Scientist: How does an antibody grip a surface where acidic side chains sit beside exposed aromatic rings? Burying a carboxylate costs it its water, so it needs polar partners, while the rings need nonpolar cover. The target is a barstar (barnase inhibitor) domain-containing protein from Pseudomonadota.

Target sequence: MNRFSVDGKALGDWAKFHDYFAGEFGFPGYYGRNMDAWNDCMSDYCYEHGIVSLRIDDAGALKERNPEIFAALVECSAFINWRATKEGGDPLIVLSYWA

Starting antibody Fv: VH: QVQLVQSGAEVKKPGASVKVSCKASGYTSTDASINWVRQAPGQGLEWMGDIHPDDGYTQYDKKFQGRVTMTRDTSISTAYMELSRLRSDDTAVYYCARKDFLGLFRDSKEVWGQGTTVTVSS VL: DIQMTQSPSFLSASVGDRVTITCRASQGIHYQLAWYQQKPEKAPKRLIYAADFLSSGVPSRFSGSGSGTEFTLTISSLQPEDFATYYCQQSAWGLSTFGQGTKLEIK

Folding the sequences together gives this model.
């Protein structure tokens, strides 16, 4: 299990959100900086490196600052797991957060 | 409900530029991408690029790189697509489409503008 | 670039028929595929997103399947109002490409 922890305040705008994930997970240079691209790149990472545990500290601050980013992170993480399990595999992302 | 209303038809000469506007009416969010798609007469759909209204980040299809500029004015909920050095084969209907990224499980609404006909002729 | 190839380019069928349209990607795109219906002089309407999710308000006779490189749109019992051109669209990794289209004619 690959463990990552990030301060929710560091994800509070879209530029920072995409910079964090592209840097931390080594997304390719053609990364489109939208949630479709995020889903693809995170899925690729998980299939290559194994299950990802992502912990969001101060998620309450993130949700207050940019509820759309918080919602997208939760929704897209869940969708990656839903797709993987529908195909007979295991969930790929364990998302946790401390409000 | 959100509606996208585009600017009116344009007739241009080769070498000119055209700027098509796409205004969101009703409640608008700053977090949805605006996509631009064109369709030449009798032809299929062709994706041109998109713009993120929040930070203005753009992606263009390589076919249009260097000729297209997508911008937005968030104060009036309007996105723009400008295509320069027009040729006769740029004659097409140009659509804007708004794609929310809030949720794949919750059917994110995808809203299309009515289209703007651009005719390029001598 | 990712190329999307639809087949067939034209399809003629009768009301009540089961119709299948395929779309093939030049490389794997996971599930990042949508299906659109377009009627003459109208903007496209999304039918399916993420390969197999039915868009809101779309009749249940429409369904999508596939992943990776091969995808299908199925109309289980063709209706007169399904006369249209159908497009697939991939959106993998931030860029997008449409297939060339399939014109469906009702006999």
């Amino acid at each position: 299990m690959n463990r990552f922890s990030v301060d929710g305040k560091a994800l509070g705008d879209w530029a920072k959100f995409h910079d964090y994930f592209a840097g931390e997970f080594g997304f390719p240079g053609y990364y489109g900086r939208n949630m479709d691209a995020w889903n693809d790149c995170m899925s690729d990472y998980c299939y290559e490196h194994g299950i990802v545990s992502l912990r969001i500290d101060d998620a309450g601050a993130l949700k207050e600052r940019n509820p759309e980013i918080f919602a997208a992170l939760v929704e897209c993480s869940a969708f990656i797991n839903w797709r993987a399990t529908k195909e007979g595999g295991d969930p790929l992302i364990v998302l946790s957060y401390w409000a | 409900q959100v509606q996208l209303v585009q600017s009116g038809a344009e007739v241009k000469k080769p070498g000119a530029s055209v700027k098509v506007s796409c205004k969101a009416s009703g409640y608008t969010s700053t977090d949805a991408s605006i996509n631009w798609v064109r369709q030449a007469p009798g032809q299929g759909l062709e994706w041109m690029g998109d713009i993120h209204p929040d930070d203005g980040y753009t992606q263009y299809d390589k076919k249009f790189q260097g000729r297209v500029t997508m911008t937005r004015d968030t104060s009036i909920s309007t996105a723009y697509m400008e295509l320069s050095r027009l040729r006769s084969d740029d004659t097409a209907v140009y659509y804007c489409a708004r794609k929310d990224f809030l949720g794949l499980f919750r059917d994110s609404k995808e809203v299309w503008g009515q289209g703007t006909t651009v005719t390029v002729s001598s | 670039d990712i190329q999307m190839t639809q087949s067939p380019s034209f399809l003629s069928a009768s009301v009540g028929d089961r119709v299948t349209i395929t779309c093939r990607a030049s490389q794997g795109i996971h599930y990042q595929l949508a299906w659109y219906q377009q009627k003459p002089e109208k903007a496209p309407k999304r039918l399916i997103y993420a390969a197999d999710f039915l868009s809101s308000g779309v009749p249940s006779r429409f369904s999508g399947s596939g992943s990776g490189t091969e995808f299908t749109l199925t109309i289980s019992s063709l209706q007169p109002e399904d006369f249209a051109t159908y497009y697939c669209q991939q959106s993998a990794w931030g860029l997008s490409t449409f297939g060339q289209g399939t014109k469906l004619e009702i006999k």

Colleague: All the structures and shifts in binding here come from computation, not measurement. Numbering is sequential along each chain. Antibody residues carry VH or VL, and the rest belong to the target.

Scientist: What happens with VH D31Y and VL W93Y together?

Colleague: The pair is predicted to bind better and becomes the working design. In CDR-H1, tyrosine replaces a negative charge near E68 and adds contact with W14. In CDR-L3, VL Y93 keeps tryptophan's hydrogen bonds to D40 and D44, adding packing against C41 and D44 and a backbone bond to G32. Neither change can be credited alone.

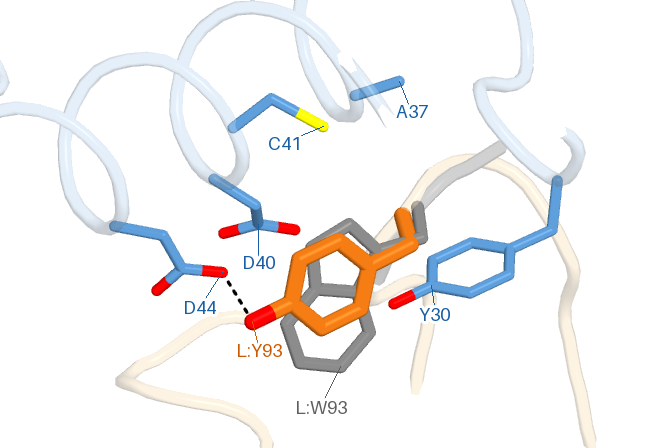
VL W93Y, with the old side chain gray, the new one orange, and target Y30, A37, D40, C41 and D44 blue. Here and below, any dashes link polar atoms that lie close in one sampled model; the text goes by what most predictions agree on, which may be fewer bonds.

Scientist: And VH F105D with VL H30N?

Colleague: Predicted affinity falls sharply. VH F105 in CDR-H3 lies against E75, while VL H30 in CDR-L1 touches D40 and hydrogen-bonds to D44. The candidate cannot be placed reliably, so repulsion between the new aspartate and E75 is only a plausible guess.

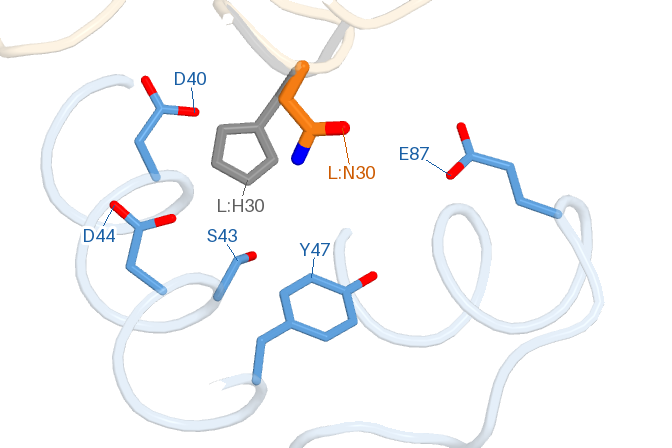
VL H30N laid onto the earlier pose, near target D40, S43, D44, Y47 and E87.

Scientist: What about VL H30N alone?

Colleague: It comes out behind in the prediction. Asparagine hydrogen-bonds to D40 but loses histidine's packing there and its bond to D44, perhaps through shorter reach. The paired loss is larger, suggesting that VH F105D does harm of its own.

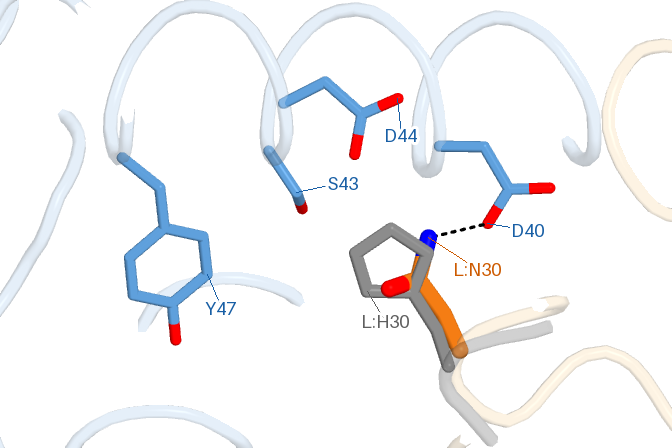
VL H30N beside target D40, S43, D44 and Y47.

Scientist: How does VL Q32H fare?

Colleague: Predicted binding is about the same, so glutamine stays. This CDR-L1 histidine preserves the packing and hydrogen bond at D40. It drops a bond to the D36 backbone, apparently at little cost.

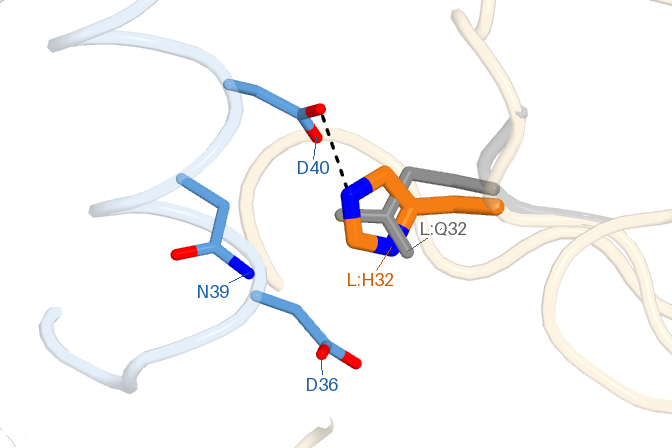
VL Q32H with target D36, N39 and D40.

Scientist: Suppose VH Y31S comes with VH Y57Q?

Colleague: That is predicted to destabilize the complex. Serine still touches W14 but no longer E68, and the CDR-H2 glutamine still meets R33. Either lost ring could be responsible.

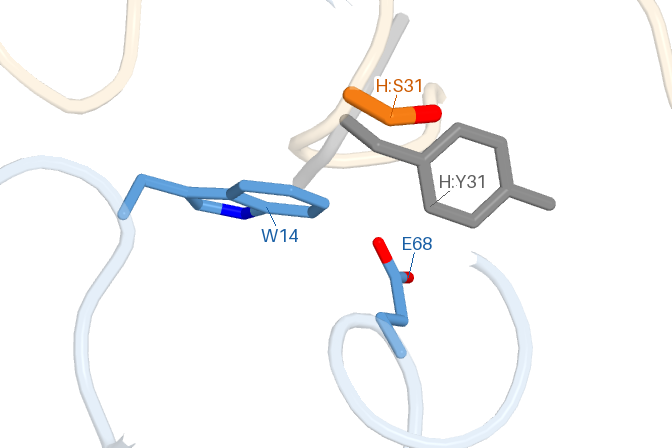
VH Y31S with target W14 and E68.

Scientist: And VL H30N with VL Y93S?

Colleague: The calculation strongly disfavors it, and no dependable arrangement emerges. VL Y93 spreads across Y30, D40, C41 and D44. Serine probably cannot cover that patch, compounding the loss of histidine.

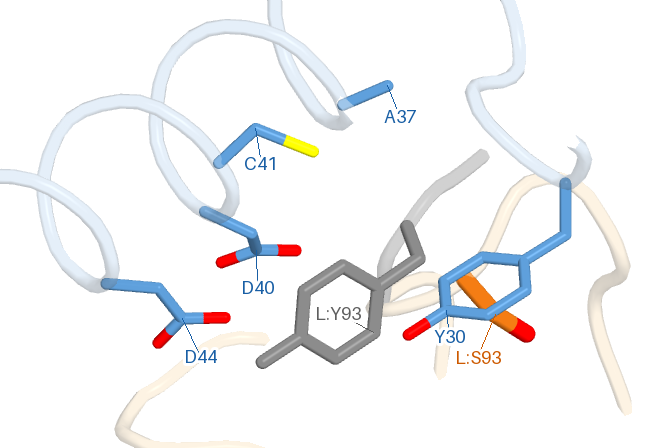
VL Y93S laid onto the earlier pose, with target Y30, A37, D40, C41 and D44.

Scientist: What does VH Y57D do?

Colleague: It is predicted to bind far worse. Tyrosine rests against R33, and although aspartate could in principle pair with arginine, the candidate's position is uncertain. A broad surface against R33 may matter more than opposite charge.

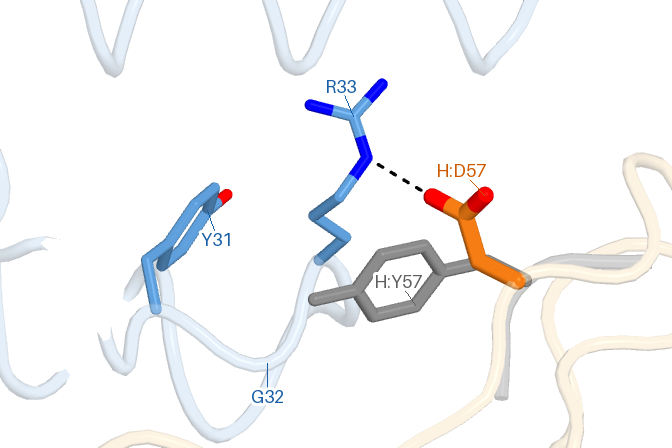
VH Y57D near target Y31, G32 and R33.

Scientist: What about VH F101Y?

Colleague: Predicted affinity rises greatly, and the change joins the working design. This CDR-H3 phenylalanine contacts M35, A72, E75 and C76, whereas tyrosine lies against N34 and D36 and hydrogen-bonds to N34. Its hydroxyl plausibly suits those polar neighbors. Meanwhile VH L102 leaves F79 and takes over contact with A72 and E75.

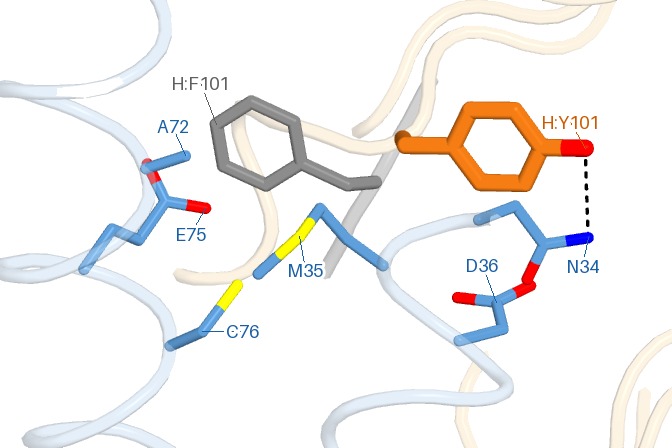
VH F101Y among target N34, M35, D36, A72, E75 and C76.

Scientist: How about VH L102F with VL A92H?

Colleague: This candidate comes out far behind in the prediction. Phenylalanine meets F79 instead of A72 and E75. Histidine hydrogen-bonds to D40, which alanine only grazes, but the salt bridge from VH K99 to D36 disappears, as does VL Y93's packing against D44. Added bulk at either position may disturb its neighbors.

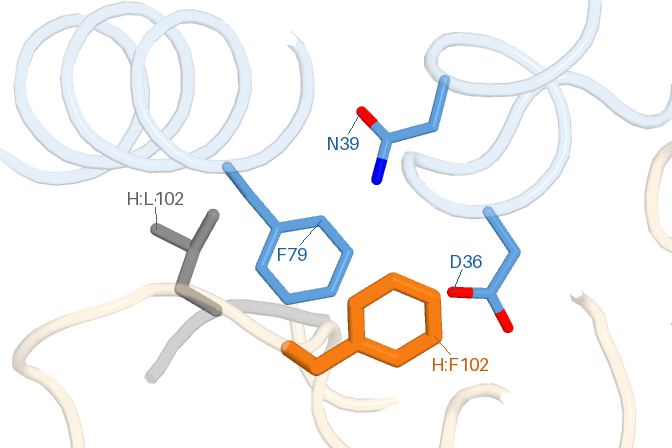
VH L102F, with the old binder laid onto the new pose, near target D36, N39 and F79.

Scientist: And VL S91Y?

Colleague: It is predicted to stabilize the complex and is carried forward. The CDR-L3 serine scarcely reaches D36 or D40. Tyrosine settles against D36 while VL Q32 gives up its packing there, so the ring may simply fill that space better.

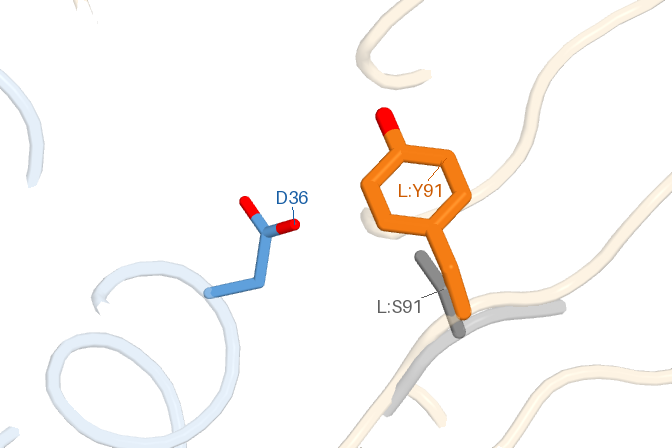
VL S91Y beside target D36.

Scientist: What happens with VH F105W?

Colleague: Predicted affinity falls. Tryptophan retains E75, A78 and F79 but loses W82, and neighboring VH L104 loses its backbone hydrogen bond to E75. Despite new contacts elsewhere, the larger ring seems to fit this helix less well.

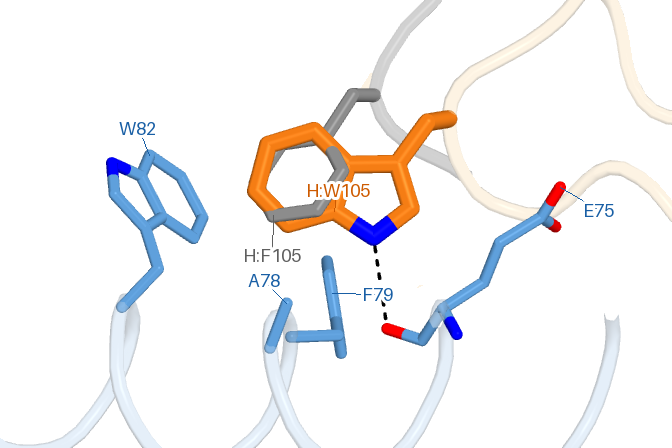
VH F105W with target E75, A78, F79 and W82.

Scientist: And VH Y31E together with VH G103P?

Colleague: They come out roughly level in the prediction and are not kept. Glutamate holds on to W14 and M35 and bonds to the M35 backbone, but leaves E68. Proline, which lacks an amide hydrogen, loses glycine's backbone bond to E75. The effects could be small or could cancel.

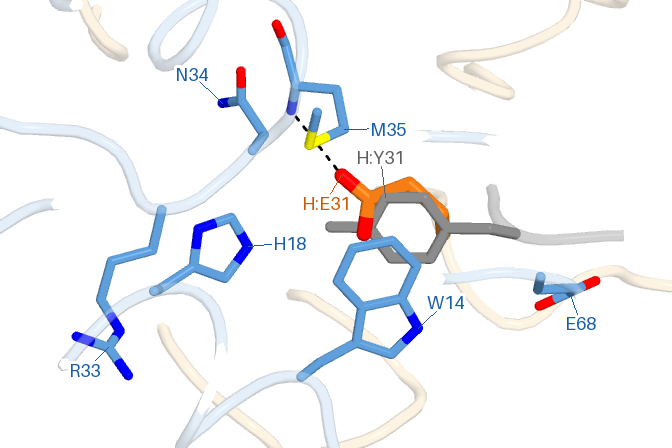
VH Y31E among target W14, H18, R33, N34, M35 and E68.

Scientist: What does VH H52T do?

Colleague: Predicted affinity is essentially unchanged, and histidine stays. Threonine gives up this CDR-H2 contact with N34 while VH Y57 gains one with G32, so histidine's contact looks dispensable.

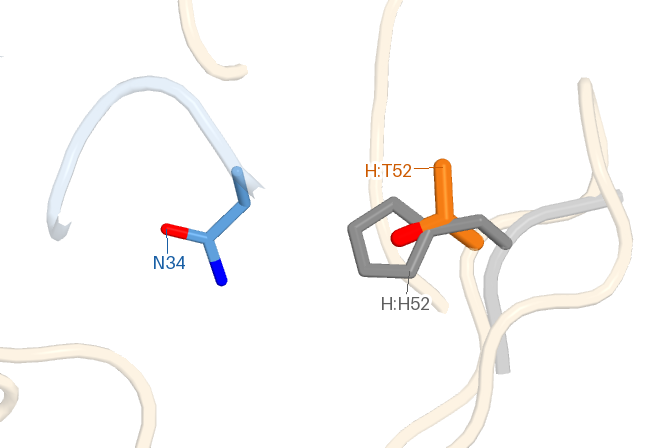
VH H52T near target N34.

Scientist: How does VH Y101T compare?

Colleague: It is disfavored by the calculation. Tyrosine sits against N34 and D36, while threonine makes no lasting contact, probably because it is too short. A new salt bridge from VH R106 to E75 evidently does not compensate.

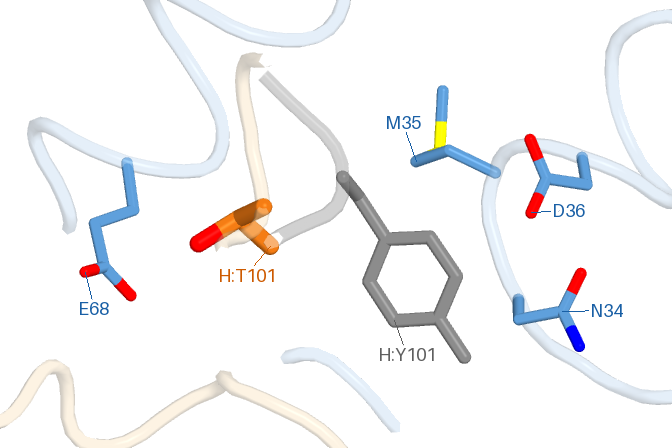
VH Y101T with target N34, M35, D36 and E68.

Scientist: And VL G94L?

Colleague: It is predicted to bind much worse, with no trustworthy placement. The CDR-L3 glycine only brushes G32, N34 and A37, so its contacts don't explain the loss. Leucine may crowd the target or strain the loop.

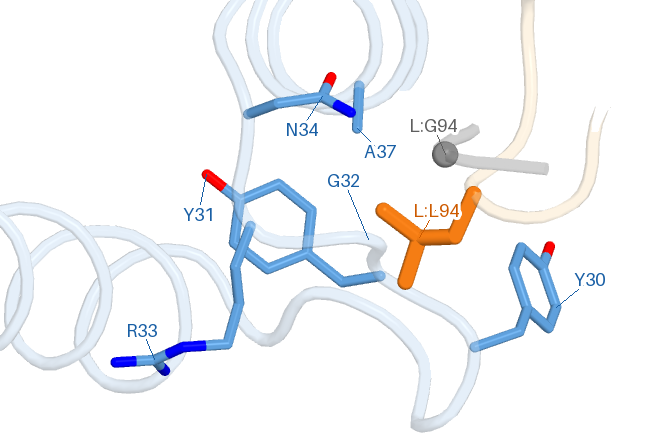
VL G94L laid onto the earlier pose, near target Y30, Y31, G32, R33, N34 and A37.

Scientist: Which design leads overall?

Colleague: The one carrying VH D31Y, VH F101Y, VL S91Y and VL W93Y. It is predicted to bind far better than the start, with a confidently modelled interface.

Its sequence is: VH: QVQLVQSGAEVKKPGASVKVSCKASGYTSTYASINWVRQAPGQGLEWMGDIHPDDGYTQYDKKFQGRVTMTRDTSISTAYMELSRLRSDDTAVYYCARKDYLGLFRDSKEVWGQGTTVTVSS VL: DIQMTQSPSFLSASVGDRVTITCRASQGIHYQLAWYQQKPEKAPKRLIYAADFLSSGVPSRFSGSGSGTEFTLTISSLQPEDFATYYCQQYAYGLSTFGQGTKLEIK

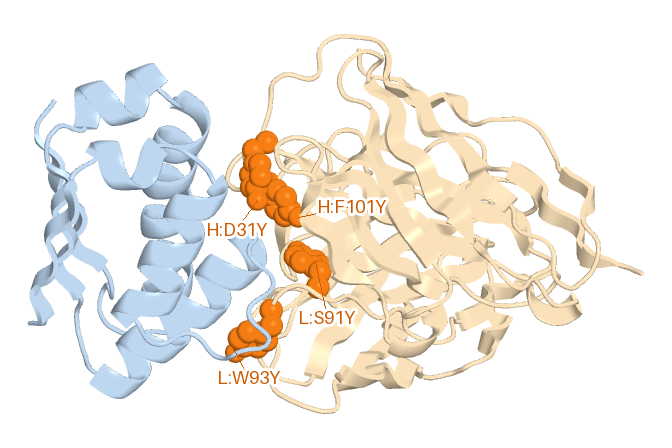
The whole final complex, with the target pale blue, the binder pale orange, and side chains that differ from the start as orange spheres.

Scientist: So what does this target want from a binder?

Colleague: Along the stretch from N34 to D44, the predictions favor rings with polar groups: VH Y101 at N34 and D36, VL Y91 at D36, and VL H30 and VL Y93 at D40 and D44. Against A78, F79 and W82 they prefer VH F105 to tryptophan, and at R33 they prefer VH Y57 to aspartate. VH Y31 covers W14, though its contribution is never isolated. Salt bridges from VH K99 to D36 and from VL D52 to R83 and K86 also appear, but no candidate changes those residues.

The predictions argue against shrinking the contact rings at VH 101, VL 30 and VL 93, placing aspartate at VH 57 or VH 105, enlarging VH 102 and VL 92 together, or putting a bulky side chain in place of VL G94.